Our target is a small cytoplasmic protein, or possibly one domain of it. The site is a largely helical surface that mixes charged, polar and nonpolar side chains, and the binder is a nanobody. Every structure and outcome here comes from a model's prediction, and none from an experiment.

Here is the target: MKTPLNMLHDIVAQISEGTTLLEMIYINTEEMNEETDCALTCIIRSFDKTSEIAYAYIEELAKNEKAAPSHRRKYN

Here is the starting nanobody: EVQLVESGGGLVQPGGSLRLSCAASGFTFEYYNMYWVRQAPGKGLEWVATISAGTATTYYVDSVKGRFTISRDNAKKSLYLQMNSLRAEDTAVYYCARLDLLTPGPGRLIALFAYRGQGTLVTVSS

Structure prediction before any mutation:
């Protein structure tokens, strides 16, 4: 049975595969109407945001043994 | 800050091989899909190859399939492009890139690859 942390990593990996395919379609389509363009970019941004949220939870789970509120590190 | 530094370009004869490298810093490299794009003299930017973050699945433009291999080393924060059986039409400046979909407006392809390095020149000439 996979841990919650490992399951989140698997989920992000699957989102990344789907995002890559959408990006490939968007990059390789020379002409598309405005509605299709907006739909593709909207979907890709939605997946990117989902991944961002999942990475935040991955960081939180990695720190759960300290049991203290923490600020997410956005910068190095 | 996001930094990408390409290297390994040069002059090579048709049929020859080169290996390009890209050193990444300023972001969590392993979380991002990575791209090689190229710009031939007098031409626009062309997508060459993609490697996904998750399972490292690879994708190629038809003109380079079977000749080029993209790879990544997440521990070294590095991206690679092995180029074999090079042709004159492969002559270009090659860029290591990460997509940015946050910039709207005209010229989307250039904005899409805004996170790219200085490029490394590959010249294939007899």
């Amino acid at each position: 049975m996979k841990t919650p942390l490992n399951m989140l990593h698997d989920i992000v990996a699957q989102i990344s595969e789907g995002t890559t395919l959408l990006e490939m379609i968007y990059i390789n389509t020379e002409e598309m109407n405005e509605e299709t363009d907006c739909a593709l970019t909207c979907i890709i941004r939605s997946f990117d945001k989902t991944s961002e949220i999942a990475y935040a939870y991955i960081e939180e789970l990695a720190k759960n043994e300290k049991a203290a509120p923490s600020h997410r590190r956005k910068y190095n | 800050e996001v930094q990408l530094v390409e290297s390994g370009g040069g002059l090579v004869q048709p049929g020859g091989s080169l290996r390009l490298s890209c050193a990444a810093s300023g972001f969590t490299f392993e979380y991002y899909n990575m791209y090689w794009v190229r710009q031939a003299p007098g031409k626009g930017l062309e997508w060459v190859a993609t490697i996904s973050a998750g399972t490292a699945t690879t994708y190629y433009v038809d003109s380079v399939k079977g000749r080029f291999t993209i790879s990544r080393d997440n521990a070294k924060k590095s991206l690679y492009l092995q180029m074999n059986s090079l042709r004159a039409e492969d002559t270009a400046v090659y860029y290591c890139a990460r997509l940015d979909l946050l910039t709207p407006g005209p010229g989307r392809l250039i904005a899409l690859f805004a996170y790219r390095g200085q490029g490394t020149l590959v010249t294939v000439s007899s």

We number each chain sequentially, without an antibody numbering scheme. At the start, the nanobody's CDR1 loop hydrogen-bonds to target S16, T20 and E23 and touches Y55. CDR2 gathers around target E17, T20 and M24, framework residue W47 lies against target M24, I27 and N28, and CDR3 stretches from target Y26 and I27 across to I44 and R45. This design is our first running best.

We begin with T50W/T55R/L101Y, which ranks lower and is set aside. In the starting design, binder T50 rests on target M24, T55 hydrogen-bonds to target E17, and L101 meets target I44 and R45. The variant cannot be placed reliably, so crowding by the larger side chains is only a guess.

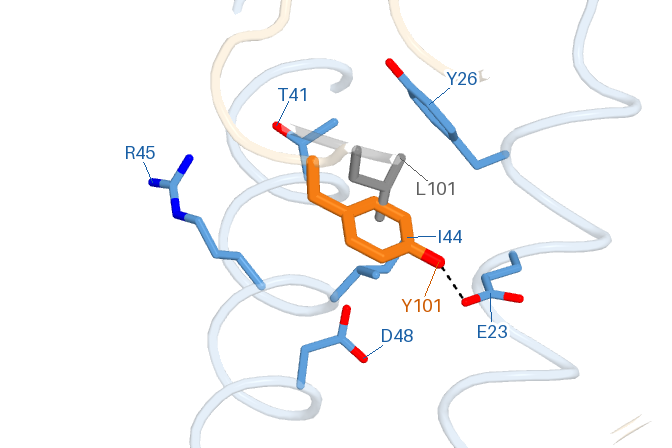
L101Y is shown near target E23, I44, R45 and D48, with the old side chain gray, the new one orange and target residues blue. Dashes in these pictures mark polar contacts in a single prediction; only those that persist from model to model count as bonds in the text.

Next, G54A/L99I is predicted to strengthen binding, and it becomes the running best. In CDR2, G54 only grazes target A13 and S16, whereas alanine sits against V12 and A13 and makes a backbone hydrogen bond to S16. In CDR3, I99 keeps the leucine's contact with target E23 but loses I27. The added methyl group plausibly fills a small nonpolar space, though we cannot divide the credit between the changes.

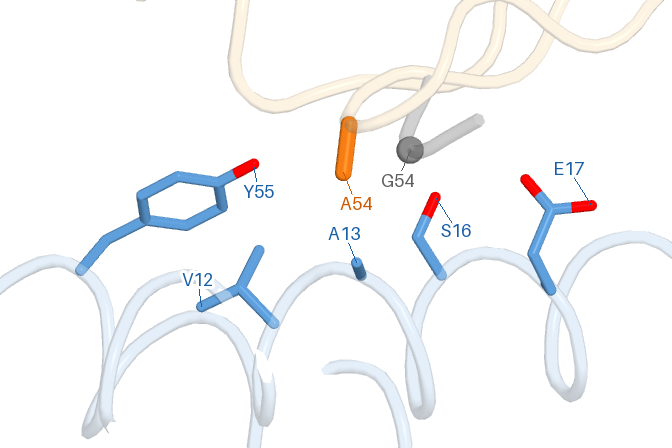
G54A is shown with target V12, A13, S16 and E17.

With Y31N/T50I/T57R, predicted binding is much weaker, so we keep the running best. Binder N31 still touches target Y55 but lacks the hydrogen bond that tyrosine now makes to target E59. Binder I50 stays on target M24, and R57 trades a hydrogen bond to target E17 for a salt bridge. Other contacts shift too, with binder S52 and Y59 losing their packing against target T20 and L21, respectively. Perhaps a disturbed fit outweighs the new charge pairing.

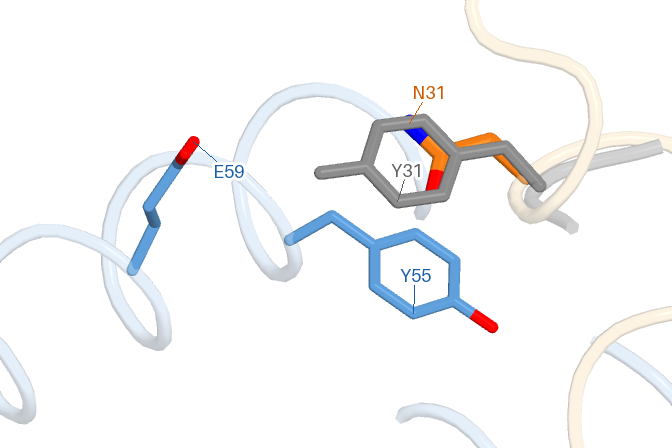
Y31N appears beside target Y55 and E59.

Y31G on its own is expected to hurt, and we leave it behind. Glycine has no lasting contact with the target, so both the packing against Y55 and the hydrogen bond to E59 disappear. This suggests that the tyrosine's ring and hydroxyl do useful work in CDR1, although added loop flexibility could also matter.

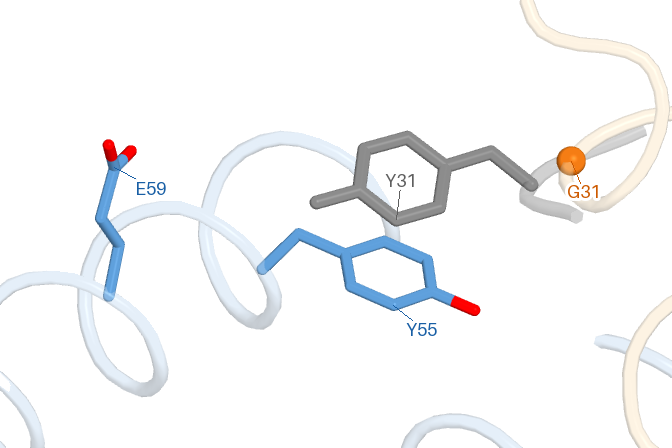
Y31G is drawn with target Y55 and E59.

L102D ranks higher and is carried forward. This CDR3 leucine merely brushes target R45, while aspartate forms a salt bridge with it. With just one change, the credit is clear, and the likely reason is that a negative carboxylate suits the positive arginine better than a hydrocarbon does.

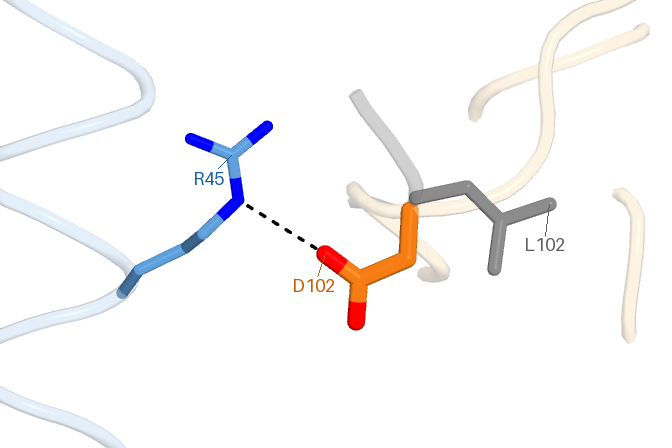
L102D is shown next to target R45.

Y31I/T57R is predicted to weaken binding and is dropped. Binder I31 lies against target S51, E52 and Y55, and its CDR1 neighbours pick up contacts, but the hydrogen bond to target E59 goes. Binder R57 touches target E17 without the threonine's hydrogen bond. The added contacts apparently fail to repay the lost polar ones.

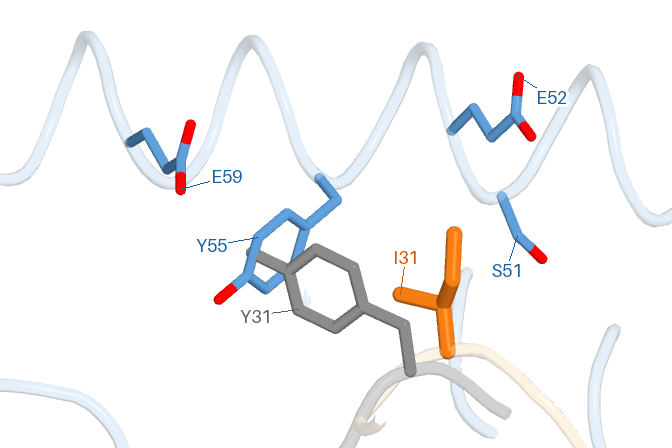
Y31I appears with target S51, E52, Y55 and E59.

A56N leaves predicted binding about the same, and the running best stands. Neither side chain at this CDR2 position holds a contact with the target. Binder L112 gains a contact with target I27, to no evident benefit.

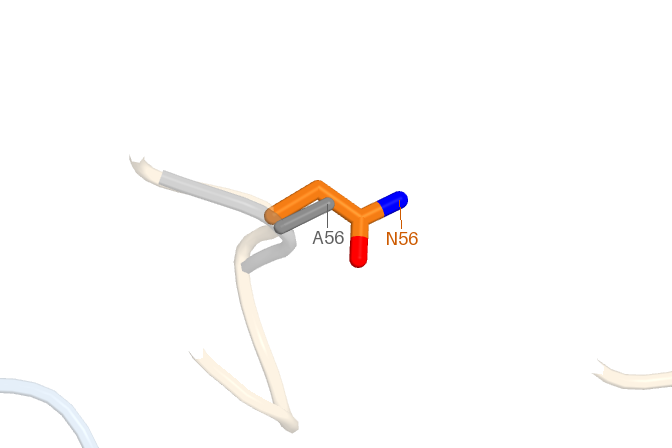
A56N is shown with no target residue close enough to draw.

L101Y/D102P/L112P, all in CDR3, ranks far lower and is not kept. Binder Y101 gains a hydrogen bond to target E23 and stays on I44 and R45, but leaves T41. Binder P102 has a backbone hydrogen bond to target R45 in place of the salt bridge, and P112 touches target I27 as well as Y26. The lost charge pair may be costly, as may two prolines constraining one loop.

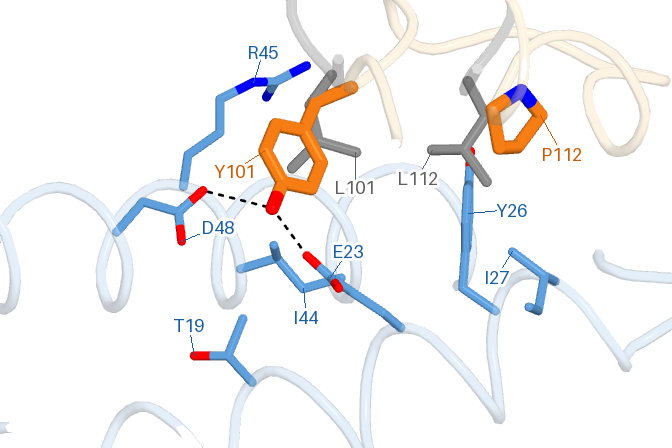
L101Y and L112P are shown among target E23, Y26, I27, I44 and R45.

I110A makes little difference to the ranking, so isoleucine stays. This CDR3 position has no persistent target contact before or after, which may explain why trimming it is tolerated.

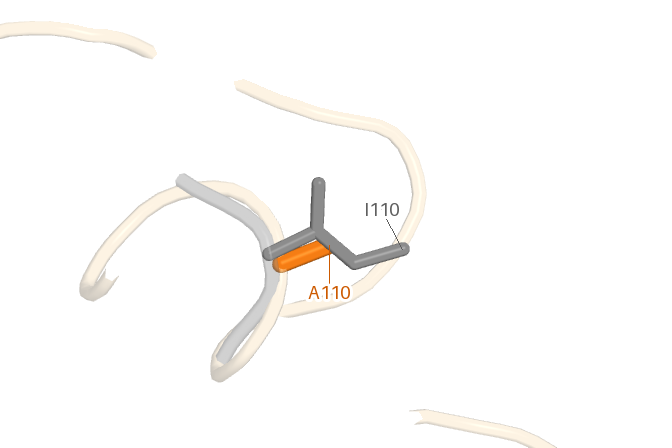
I110A appears with no target residue in drawing range.

Y35A/S52R is expected to hurt badly, and we discard it. In the running best, binder Y35 hydrogen-bonds to target E23 and leans on I27, while binder S52 hydrogen-bonds to target E17 and touches T20. The model finds no trustworthy arrangement for the variant. We can only infer that removing a large side chain at one spot and forcing one in at another spoils the fit.

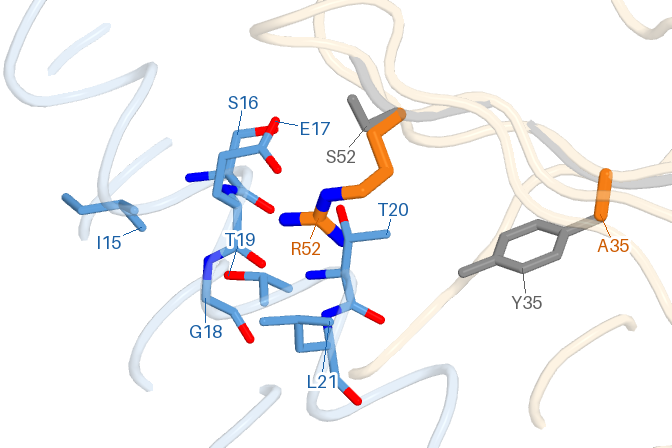
S52R and Y35A are shown with the variant laid onto the earlier design's pose, near target S16, E17, T19 and T20.

Predicted binding is much weaker for Y31L/T50R/A54D, which is also set aside. The replaced binder residues meet target Y55 and E59, M24, and V12, A13 and S16, respectively. The variant's position is too uncertain to give new contacts, but putting charges beside nonpolar M24 and V12 is a plausible liability, as is losing the tyrosine.

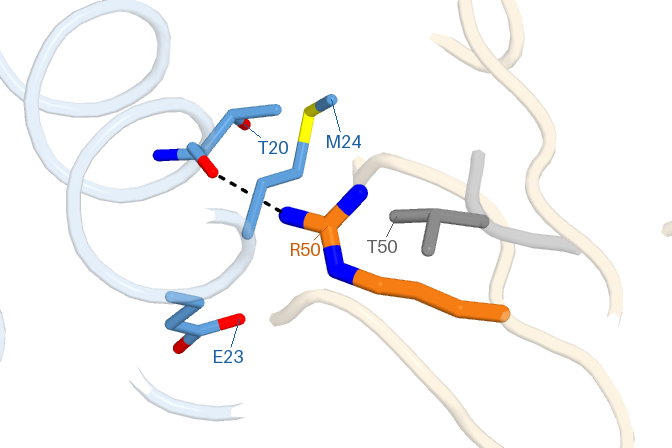
T50R is drawn with target T20, E23 and M24.

A53K/D102Q/R108Y ranks far below the running best, which stays. In CDR2, K53 turns a faint contact with target S16 into a firmer one and forms a salt bridge with target D48. Neutral Q102, however, scarcely reaches target R45. Binder Y108 keeps the arginine's packing and hydrogen bond at target Y26 but loses its bond to the backbone of T29. A new salt bridge in one place seems unable to offset these losses.

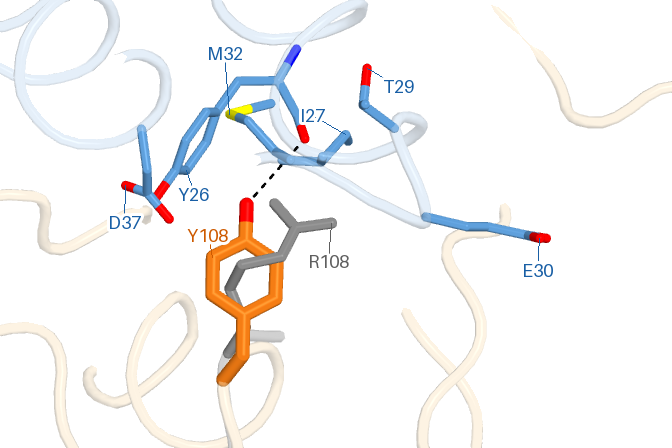
R108Y is shown near target Y26, T29, M32 and D37.

Y35K/D102W is predicted to weaken binding greatly and goes no further. Binder K35 replaces the hydrogen bond to target E23 with a salt bridge and still touches I27. Binder W102 loses hold of target R45, and framework W47 comes away from target N28. The missing aspartate is again a suspect, though partly burying a lysine could carry its own cost.

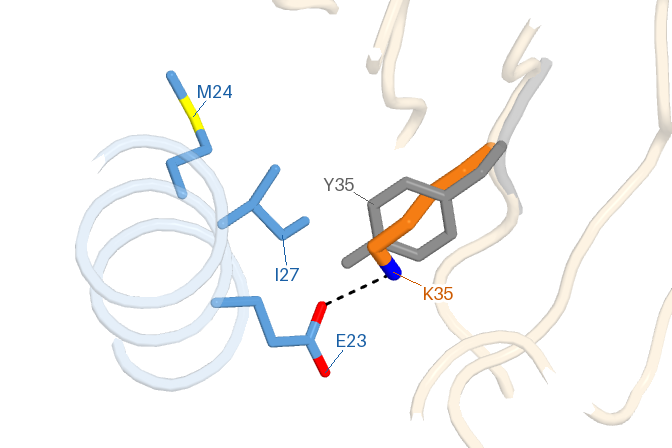
Y35K appears beside target E23, M24 and I27.

For N33L/S52P/L112I, predicted binding is far weaker, and the running best is unchanged. Binder L33 touches target T19 and T20 but cannot make the asparagine's hydrogen bonds to T20 and E23. Binder P52 stays on target T20 without bonding to E17, while I112 adds target I27 to its Y26 contact. Binder Y31 also loses its bond to target E59, and W47 its contact with target N28. Nonpolar contact looks like a poor substitute for this polar network.

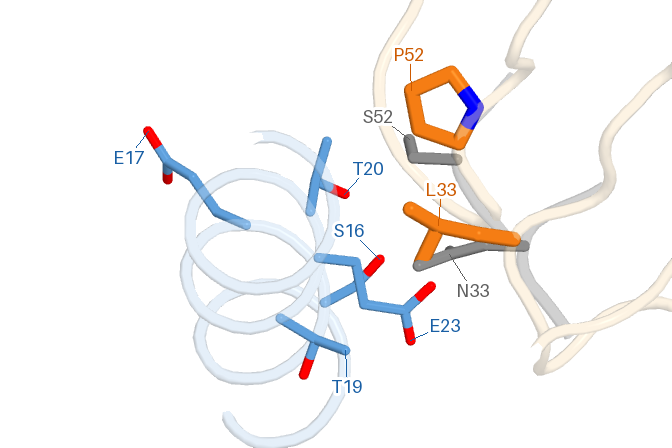
N33L and S52P are shown with target E17, T19, T20 and E23.

T103S/P104R/G107D is expected to help, and it becomes the running best. None of these CDR3 positions engages the target steadily, before or after, so the contacts do not explain the gain. An effect on loop shape is possible, but no single change can claim it.

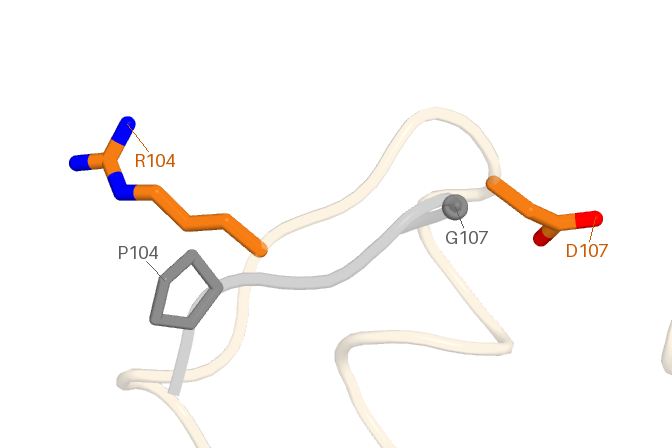
G107D and P104R are shown with no target residue near enough to include.

E30G, in CDR1, ranks about level with the running best and is not adopted. Glutamate and glycine alike only skim target Y55, so there seems little here to gain or lose.

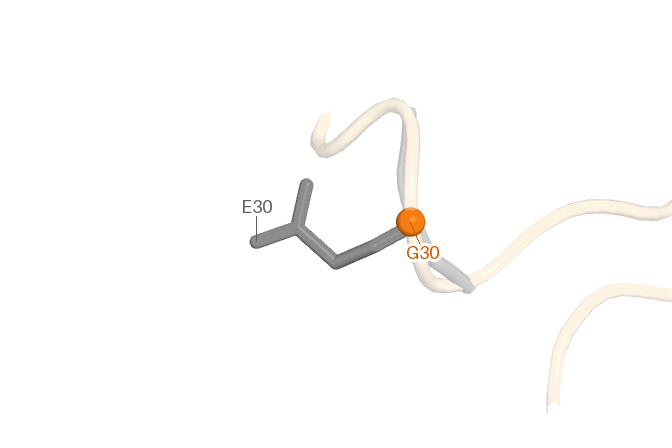
The binder's E30G is shown with no target residue close enough to draw.

The best design overall carries G54A/L99I/L102D/T103S/P104R/G107D. Its predicted binding is much stronger than the starting design's, and the modelled interface is moderately confident.

Here is its sequence: EVQLVESGGGLVQPGGSLRLSCAASGFTFEYYNMYWVRQAPGKGLEWVATISAATATTYYVDSVKGRFTISRDNAKKSLYLQMNSLRAEDTAVYYCARIDLDSRGPDRLIALFAYRGQGTLVTVSS

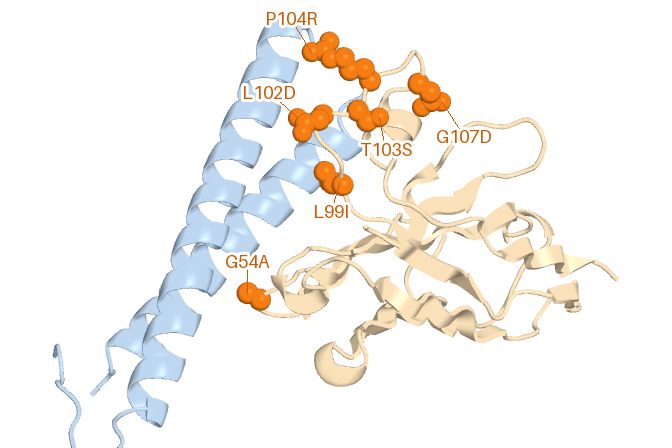
The whole final complex shows the target in pale blue and the binder in pale orange, with side chains that differ from the start as orange spheres.

So what does this target want from a binder? The predictions favor neutral hydrogen-bonding partners along target E17, T20 and E23, supplied by binder N33, Y35, S52, T55 and T57. Beside them, binder W47, T50, Y59, L109, L112 and F113 cover the largely nonpolar patch of target L21, M24, Y26 and I27, while binder I99 touches target E23 and L101 rests on target T41, I44 and R45.

The clearest preferences, from single changes, are tyrosine over glycine at binder position 31, facing target Y55 and E59, and aspartate over leucine at 102, facing target R45. With less certainty, the predictions favor a small nonpolar alanine at 54 against target V12 and A13, and arginine at 108 to reach the backbone of target Y26 and T29.

They disfavor variants that put bulk or charge at binder positions 50, 52, 55 and 57, strip out the polar network, or give up the pairing with target R45, even when new contacts appear elsewhere. Those warnings come from combined changes, so they apply more firmly to the pattern than to any one residue.